A binder for this site on the DUF3489 domain-containing protein from Rhodobacterales faces a chemically uneven surface. Long, positively charged arginine and lysine side chains share it with a histidine and a helical stretch of small residues, and a partner has to accommodate both the charge and the shape.

Target sequence: MAISTQKRAPRSNAGAGGRITKKDQLIKLLGQKNGADIKAISDKFGWQLHSTRAALSGLRKAGYELDTQKLEGKPARYTILSIPPLAEVQLDAA

Starting minibinder, 92 residues: SPRFQRVIEEVILLVALVAKVGGSEPEREFVNKMDRALEDYEAAITASDAVKRRQFMRIYNISRDFLRKDPGAAAASTVREIYDLVRRFLNQ

Here is the predicted structure of the unmutated complex.
């Protein structure tokens, strides 16, 4: 019997960038002008909220400075304010 | 201060572990309550130590209430780690 019909978040446009990690994708997303709110991050990566928080915590531990904006009735929004020197070199090399 | 942030980062990782080892309704409710508390803490990250301590009291209360109600849950030992971590910090 086929039991592989489990519902999953689609990866429809991931083929072109299949070598980059979800962490790298998160860094690129948060580096955009407006960053992203925690729900949008979770939906994009197929994560539950606690997993998204753990990923954001991992970025802070790695030296990224994140801005957190929480407006009443809105999900928290995250932007990268600064990148650690080693990560900055790797990102700019492209 | 850096002491609050170091503790909250550990709490965040332990909450993710609760979700990994547990999956019952009480554990999902615990994770949801903690997600809300952590979101409010993140929004107040530049606030005074007094405001941050209030958020730590909230985390302590959520953990205590879970352990009182569901001591046999699969993730109870992990919730106790959260409880003990925050309790020790608050009692300094």
């Amino acid at each position: 019997m086929a039991i592989s019909t489990q519902k999953r978040a689609p990866r429809s446009n991931a083929g072109a960038g299949g070598r980059i990690t979800k962490k790298d994708q998160l860094i690129k997303l948060l580096g955009q002008k407006n960053g992203a709110d925690i729900k949008a991050i979770s939906d994009k990566f197929g994560w539950q909220l606690h997993s998204t928080r753990a990923a954001l915590s991992g970025l802070r531990k790695a030296g990224y400075e994140l801005d957190t904006q929480k407006l009443e009735g809105k999900p928290a929004r995250y932007t990268i304010l600064s990148i650690p020197p080693l990560a900055e070199v790797q990102l700019d090399a492209a | 201060s850096p002491r609050f942030q170091r503790v909250i980062e550990e709490v965040i990782l332990l909450v993710a572990l609760v979700a990994k080892v547990g999956g019952s309704e009480p554990e999902r409710e615990f994770v949801n309550k903690m997600d809300r508390a952590l979101e409010d803490y993140e929004a107040a990250i530049t606030a005074s130590d007094a405001v941050k301590r209030r958020q730590f009291m909230r985390i302590y209360n959520i953990s205590r209430d879970f352990l009182r109600k569901d001591p046999g849950a699969a993730a109870a030992s992990t919730v106790r780690e959260i409880y003990d971590l925050v309790r020790r910090f608050l009692n300094q």

All structures and binding effects described here were predicted by computer, and none was measured. Each round changed the best design so far, which at first was the starting minibinder, and every change was on the binder.

The first round made A16→P in helix 1, where the alanine had only grazed target H50 and A54. The change seemed to diminish predicted affinity sharply. No reliable bound structure emerged, so there were no new contacts to inspect. Proline lacks a backbone NH and probably distorted the helix.

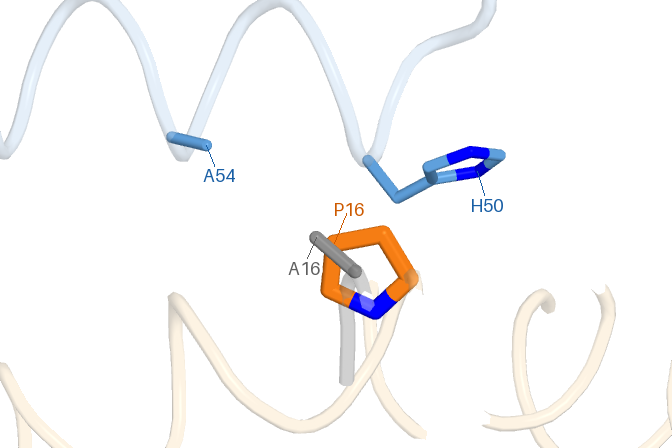
A16→P laid onto the earlier pose near target H50 and A54, with the old side chain gray, the new one orange and target residues blue. Here and below, any dashes link polar atoms that lie close in one sampled model; the text goes by what most predictions agree on, which may be fewer bonds.

Round 2 combined D35→T, L38→F and E39→R in helix 2. Both acids had formed salt bridges with target R53, against which L38 rested; D35 also had a backbone hydrogen bond with R53, and E39 a hydrogen bond to the backbone of target A76. In silico, the set greatly lowered affinity and left the pose uncertain. Surrounding an arginine with less negative charge was a likely cost, though the changes could not be separated.

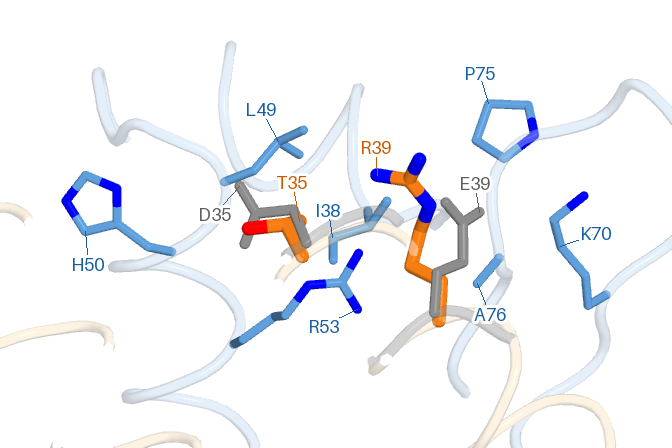
D35→T and E39→R overlaid on the earlier pose, with target H50, R53, K70 and A76.

Next came E9→Q, A16→Q and D35→L. E9 in helix 1 had lain against target S57 and hydrogen-bonded to it, A16 had skimmed target H50 and A54, and D35 had paired with target R53. The binder was now predicted to bind less readily, with no dependable pose. Neutralizing the acids or enlarging the alanine could each have contributed.

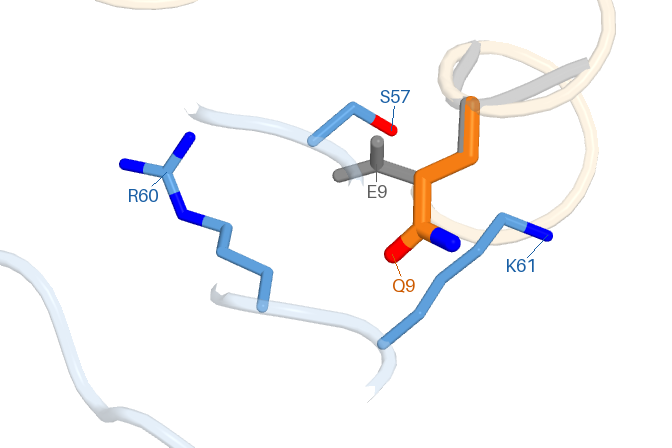
E9→Q on the earlier pose, beside target S57, R60 and K61.

Round 4 tested E42→R, at a helix 2 glutamate that had formed a salt bridge with target R60. Predicted affinity went down steeply, and the complex could not be placed with confidence. The charge reversal probably turned attraction into repulsion.

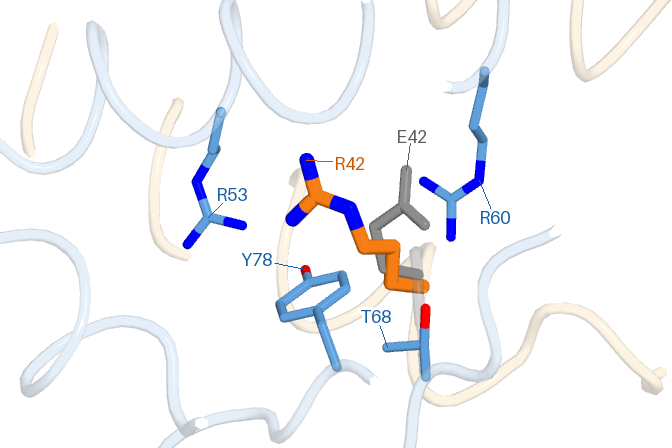
E42→R superimposed on the earlier pose among target R53, R60, T68 and Y78.

Round 5 made Q5→E, A16→G and E39→F. Q5 in helix 1 had just reached target R60, A16 had brushed target H50 and A54, and E39 had bonded to target R53 and A76. Together they seemed to reduce modelled affinity severely, and no trustworthy pose resulted. Glycine may have loosened the helix, and phenylalanine could not reproduce the glutamate's polar bonds.

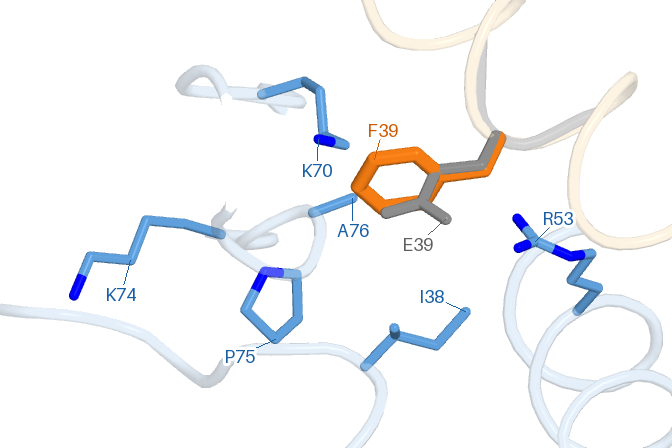
E39→F on the earlier pose, near target I38, R53, K70 and A76.

E9→D, E39→Q and E42→K followed, replacing glutamates that had engaged target S57, target R53 and A76, and target R60, respectively. In silico, affinity fell a long way and the binding geometry was unresolved. The lysine recalled the charge reversal of round 4, but the shorter acid at position 9 could not be judged in this company.

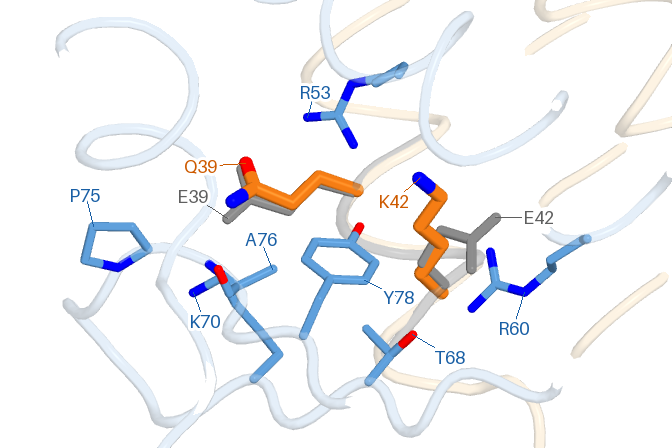
E39→Q and E42→K laid onto the earlier pose, with target R53, R60, K70 and A76.

Round 7 brought together Q5→F, E9→V and D35→E. The old residues had lightly touched target R60, hydrogen-bonded to target S57 and paired with target R53, in that order. The variant was expected to bind far less readily and had no convincing pose. Valine could not keep the side-chain hydrogen bond, and the longer acid may have fitted poorly, but neither was isolated.

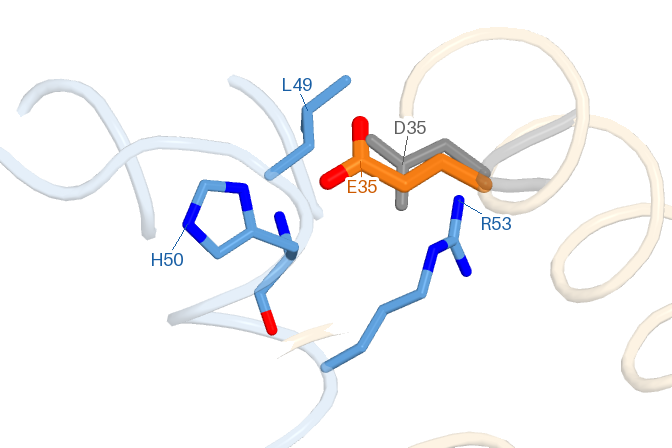
D35→E overlaid on the earlier pose beside target L49, H50 and R53.

Round 8 tried E42→W on the salt-bridge partner of target R60. Predicted affinity dropped heavily, without a reliable complex. Tryptophan can stack against arginine, but here that apparently did not substitute for a negative charge.

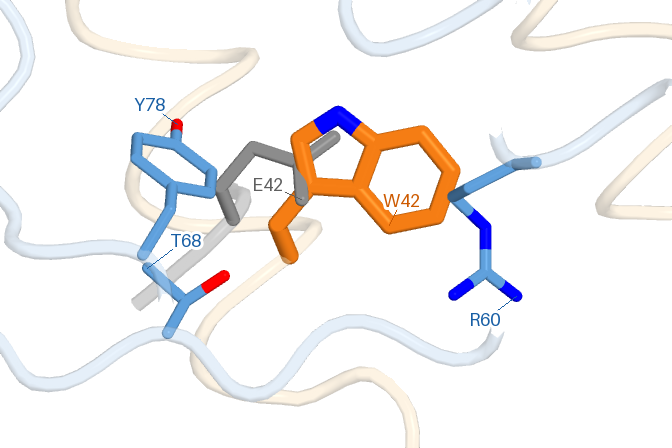
E42→W with target R60, T68 and Y78.

Round 9 took E39→R alone, replacing the residue that had bridged target R53 and the backbone of target A76. It seemed to diminish computed affinity greatly, again leaving the pose in doubt. This part of round 2 was therefore harmful by itself, plausibly because it brought positive charge close to target R53 and K70.

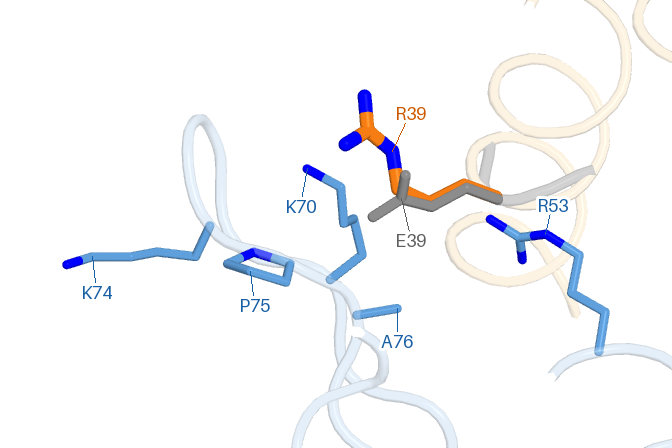
E39→R on the earlier pose among target R53, K70, K74 and A76.

D35→Y was then applied to another acid paired with target R53. In silico, it lowered affinity by a wide margin and gave no credible bound arrangement. The ring removed the charge and probably demanded more room than the position offered.

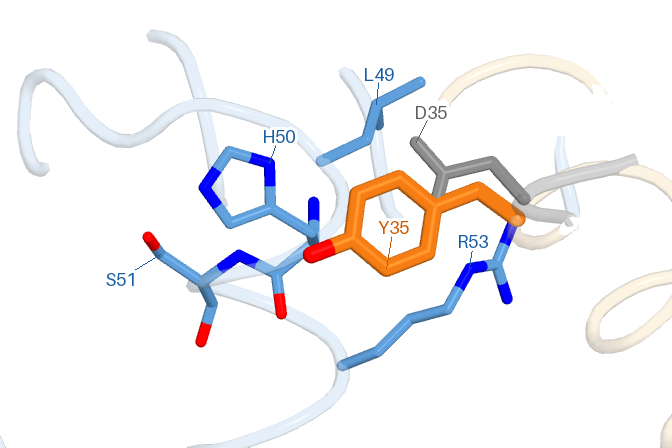
D35→Y superimposed on the earlier pose, with target L49, H50, S51 and R53.

Round 11 made E39→Y, again at the contact with target R53 and A76. The binder was predicted to bind less readily, though the loss was smaller than with arginine. Its pose was uncertain, but the comparison suggested that losing this charge cost less than reversing it.

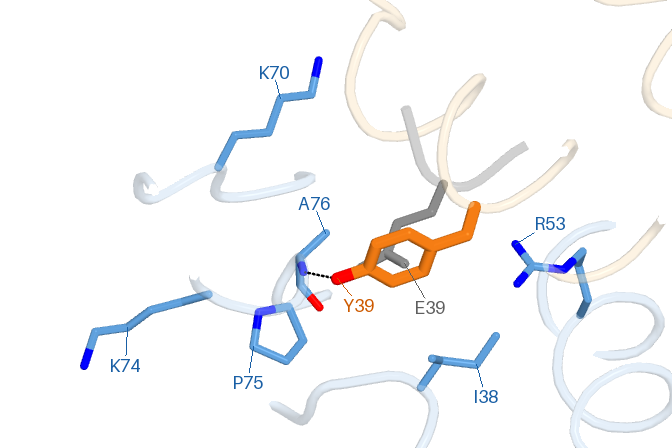
E39→Y near target I38, R53, K70 and A76.

Round 12 combined A16→N, A19→N and V31→Y. A19 in helix 1 and V31 in helix 2 had both rested against target H50, while A16 had only grazed H50 and A54. Predicted affinity went far down, and no pose could be trusted. All the replacements were larger and more polar, so they may have crowded the histidine.

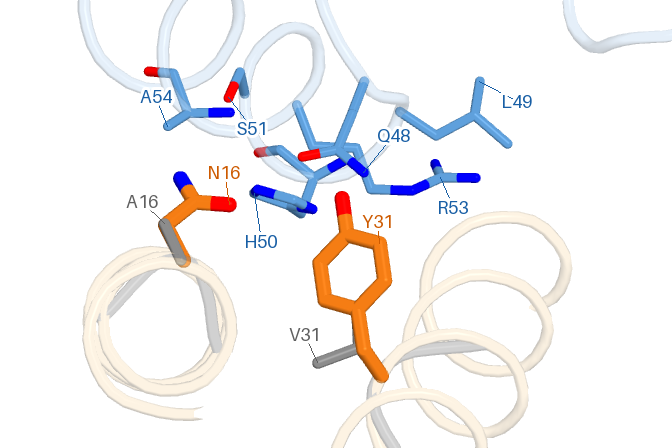
A16→N and V31→Y laid onto the earlier pose around target L49, H50 and A54.

Next were I12→H, D35→S and L38→I. I12 in helix 1 had lain across target R53 and S57, while D35 had paired with R53 and L38 had leaned on it. The trio seemed to weaken modelled binding drastically, with no settled pose. Disturbing both the charge partner and the nonpolar surroundings of that arginine was a plausible cause.

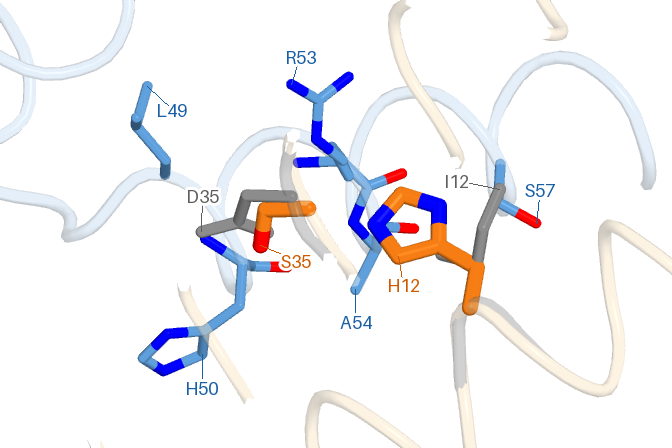
D35→S and I12→H on the earlier pose, with target H50, R53, A54 and S57.

Round 14 tested E42→T at the salt bridge with target R60. In silico, it lowered affinity, though less severely than arginine or tryptophan had, and the pose remained doubtful. Every replacement tried here had removed the acid, which pointed to the charge as the important feature.

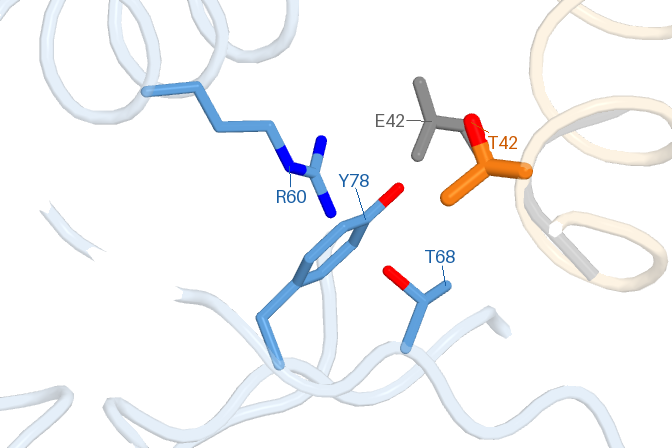
E42→T overlaid on the earlier pose beside target R60, T68 and Y78.

Round 15 made L13→M, V31→I and A43→D. L13 in helix 1 had contacted target A54, V31 target H50, and A43 in helix 2 target K70. The binder was now predicted to bind much more readily, and this became the best design so far, with all three changes carried forward. M13 reached target S57 as well as A54, I31 stayed against H50, and D43 added a salt bridge to its contact with K70, while D35 lost its backbone hydrogen bond with target R53. Fuller nonpolar packing and a partner for the lysine could both have helped, but no change was tested alone.

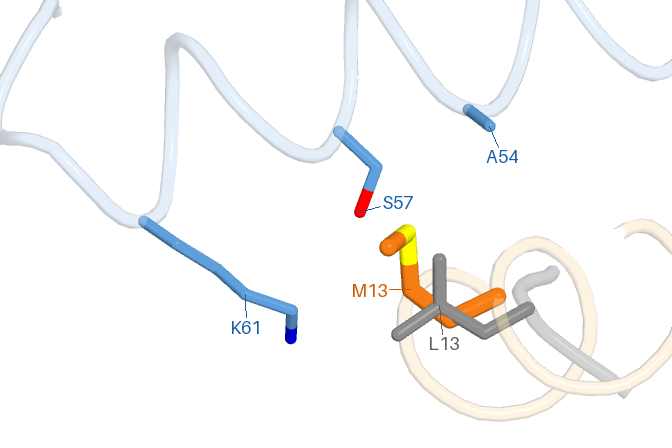
L13→M with target A54, S57 and K61.

On that design, round 16 introduced A19→G, L38→H and E39→D. A19 had rested on target H50 and L38 on target R53, which E39 by now only brushed. Predicted affinity fell sharply, and no dependable complex was found. Lost nonpolar contact at positions 19 and 38 was one possible reason, though the shortened acid could not be excluded.

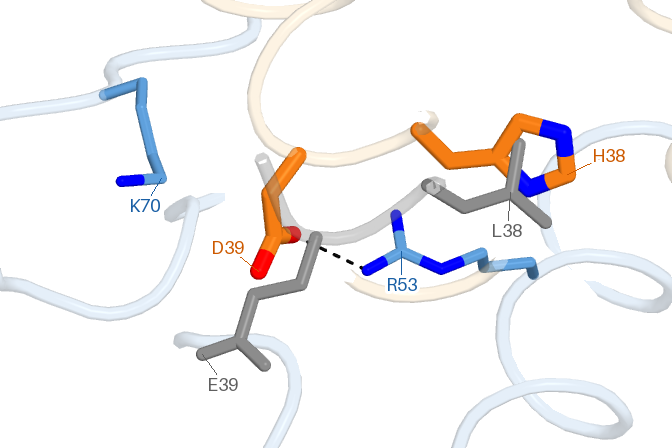
E39→D and L38→H beside target R53 and K70.

Round 17 tried E9→D alone. In the best design so far, E9 lay against target S57, hydrogen-bonded to it and also formed a salt bridge with target R60. The change seemed to enhance predicted affinity and was kept. D9 preserved all those interactions, and binder Q5 now settled against R60. The shorter acid may have allowed a closer fit, although the contacts explained the gain only partly. Its appearance in round 6, with other changes and on a different background, had been a poor guide.

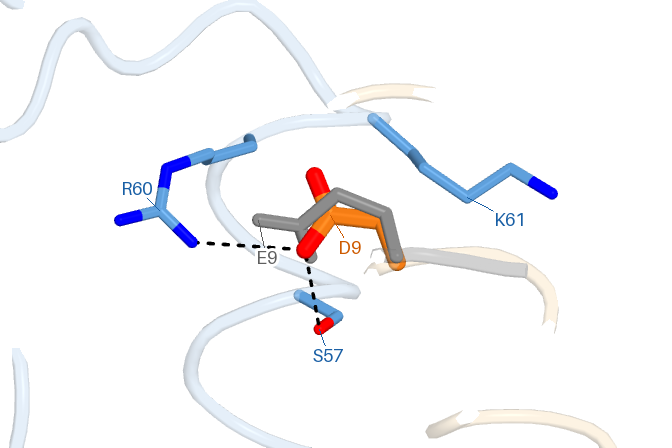
E9→D near target S57, R60 and K61.

Round 18 made A19→K, at the alanine lying against target H50. In silico, affinity dropped greatly and the pose became unreliable. A long, charged side chain probably suited neither this close contact nor the positive surface around it.

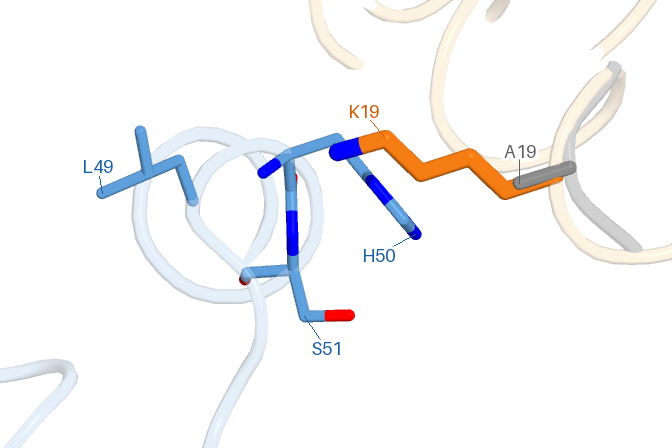
A19→K laid onto the earlier pose, with target L49, H50 and S51.

Round 19 combined V15→Y, A19→N and D35→E. V15 in helix 1 had skimmed target H50, A19 had rested on it, and D35 had paired with target R53. The variant was predicted to bind far less readily and was not kept. Yet Y15 and N19 both contacted H50, N19 hydrogen-bonded to it, E35 kept the salt bridge, and D9 gained packing against target R60. Binder I31 lost its contact with H50, perhaps displaced by the larger residues, but the contacts did not account for so large a fall.

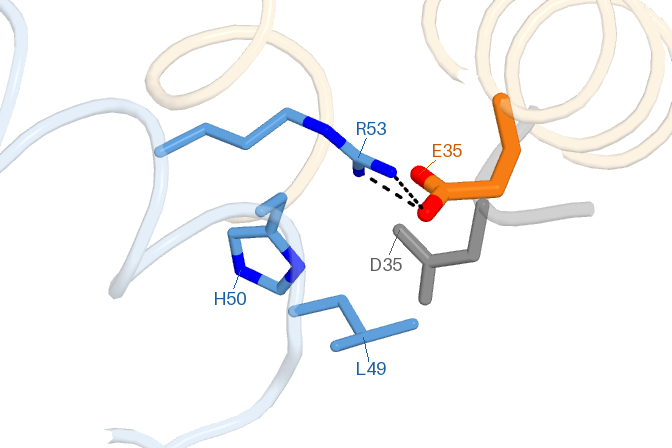
D35→E beside target L49, H50 and R53.

The best design overall came from round 17 and carried E9→D, L13→M, V31→I and A43→D. Its predicted affinity was far above that of the start, and its interface was modelled with confidence.

Final sequence: SPRFQRVIDEVIMLVALVAKVGGSEPEREFINKMDRALEDYEDAITASDAVKRRQFMRIYNISRDFLRKDPGAAAASTVREIYDLVRRFLNQ

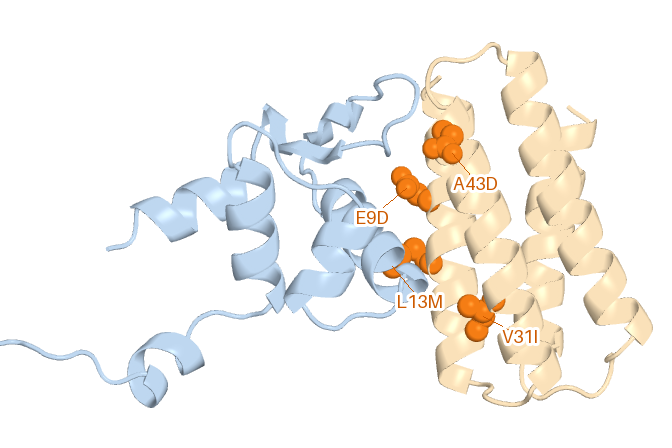
The whole final complex, with the target pale blue, the binder pale orange and side chains that differ from the start as orange spheres.

The predictions favored acids facing the target's basic residues. In the final model, binder D9 paired with target R60 and hydrogen-bonded to target S57, D43 paired with target K70, and D35 and E42 paired with target R53, E42 having switched from R60. Aspartate was preferred to glutamate at position 9. E39 was not a main contact in the final model, but no variant replacing it improved predicted binding.

Around those charges, the models favored nonpolar side chains of modest size: I12 and M13 over target A54 and S57, I12 and L38 along target R53, and A19 and I31 against target H50. At the edges, binder Q5 met target R60, and binder I45, in a loop, met target T68 and K70. The support for M13, I31 and D43 was joint.

The predictions argued against removing or reversing the charge at binder positions 39 and 42, against tyrosine at 35, and against proline at 16 or lysine at 19. They also discouraged crowding target H50 with larger residues, even when that added contacts.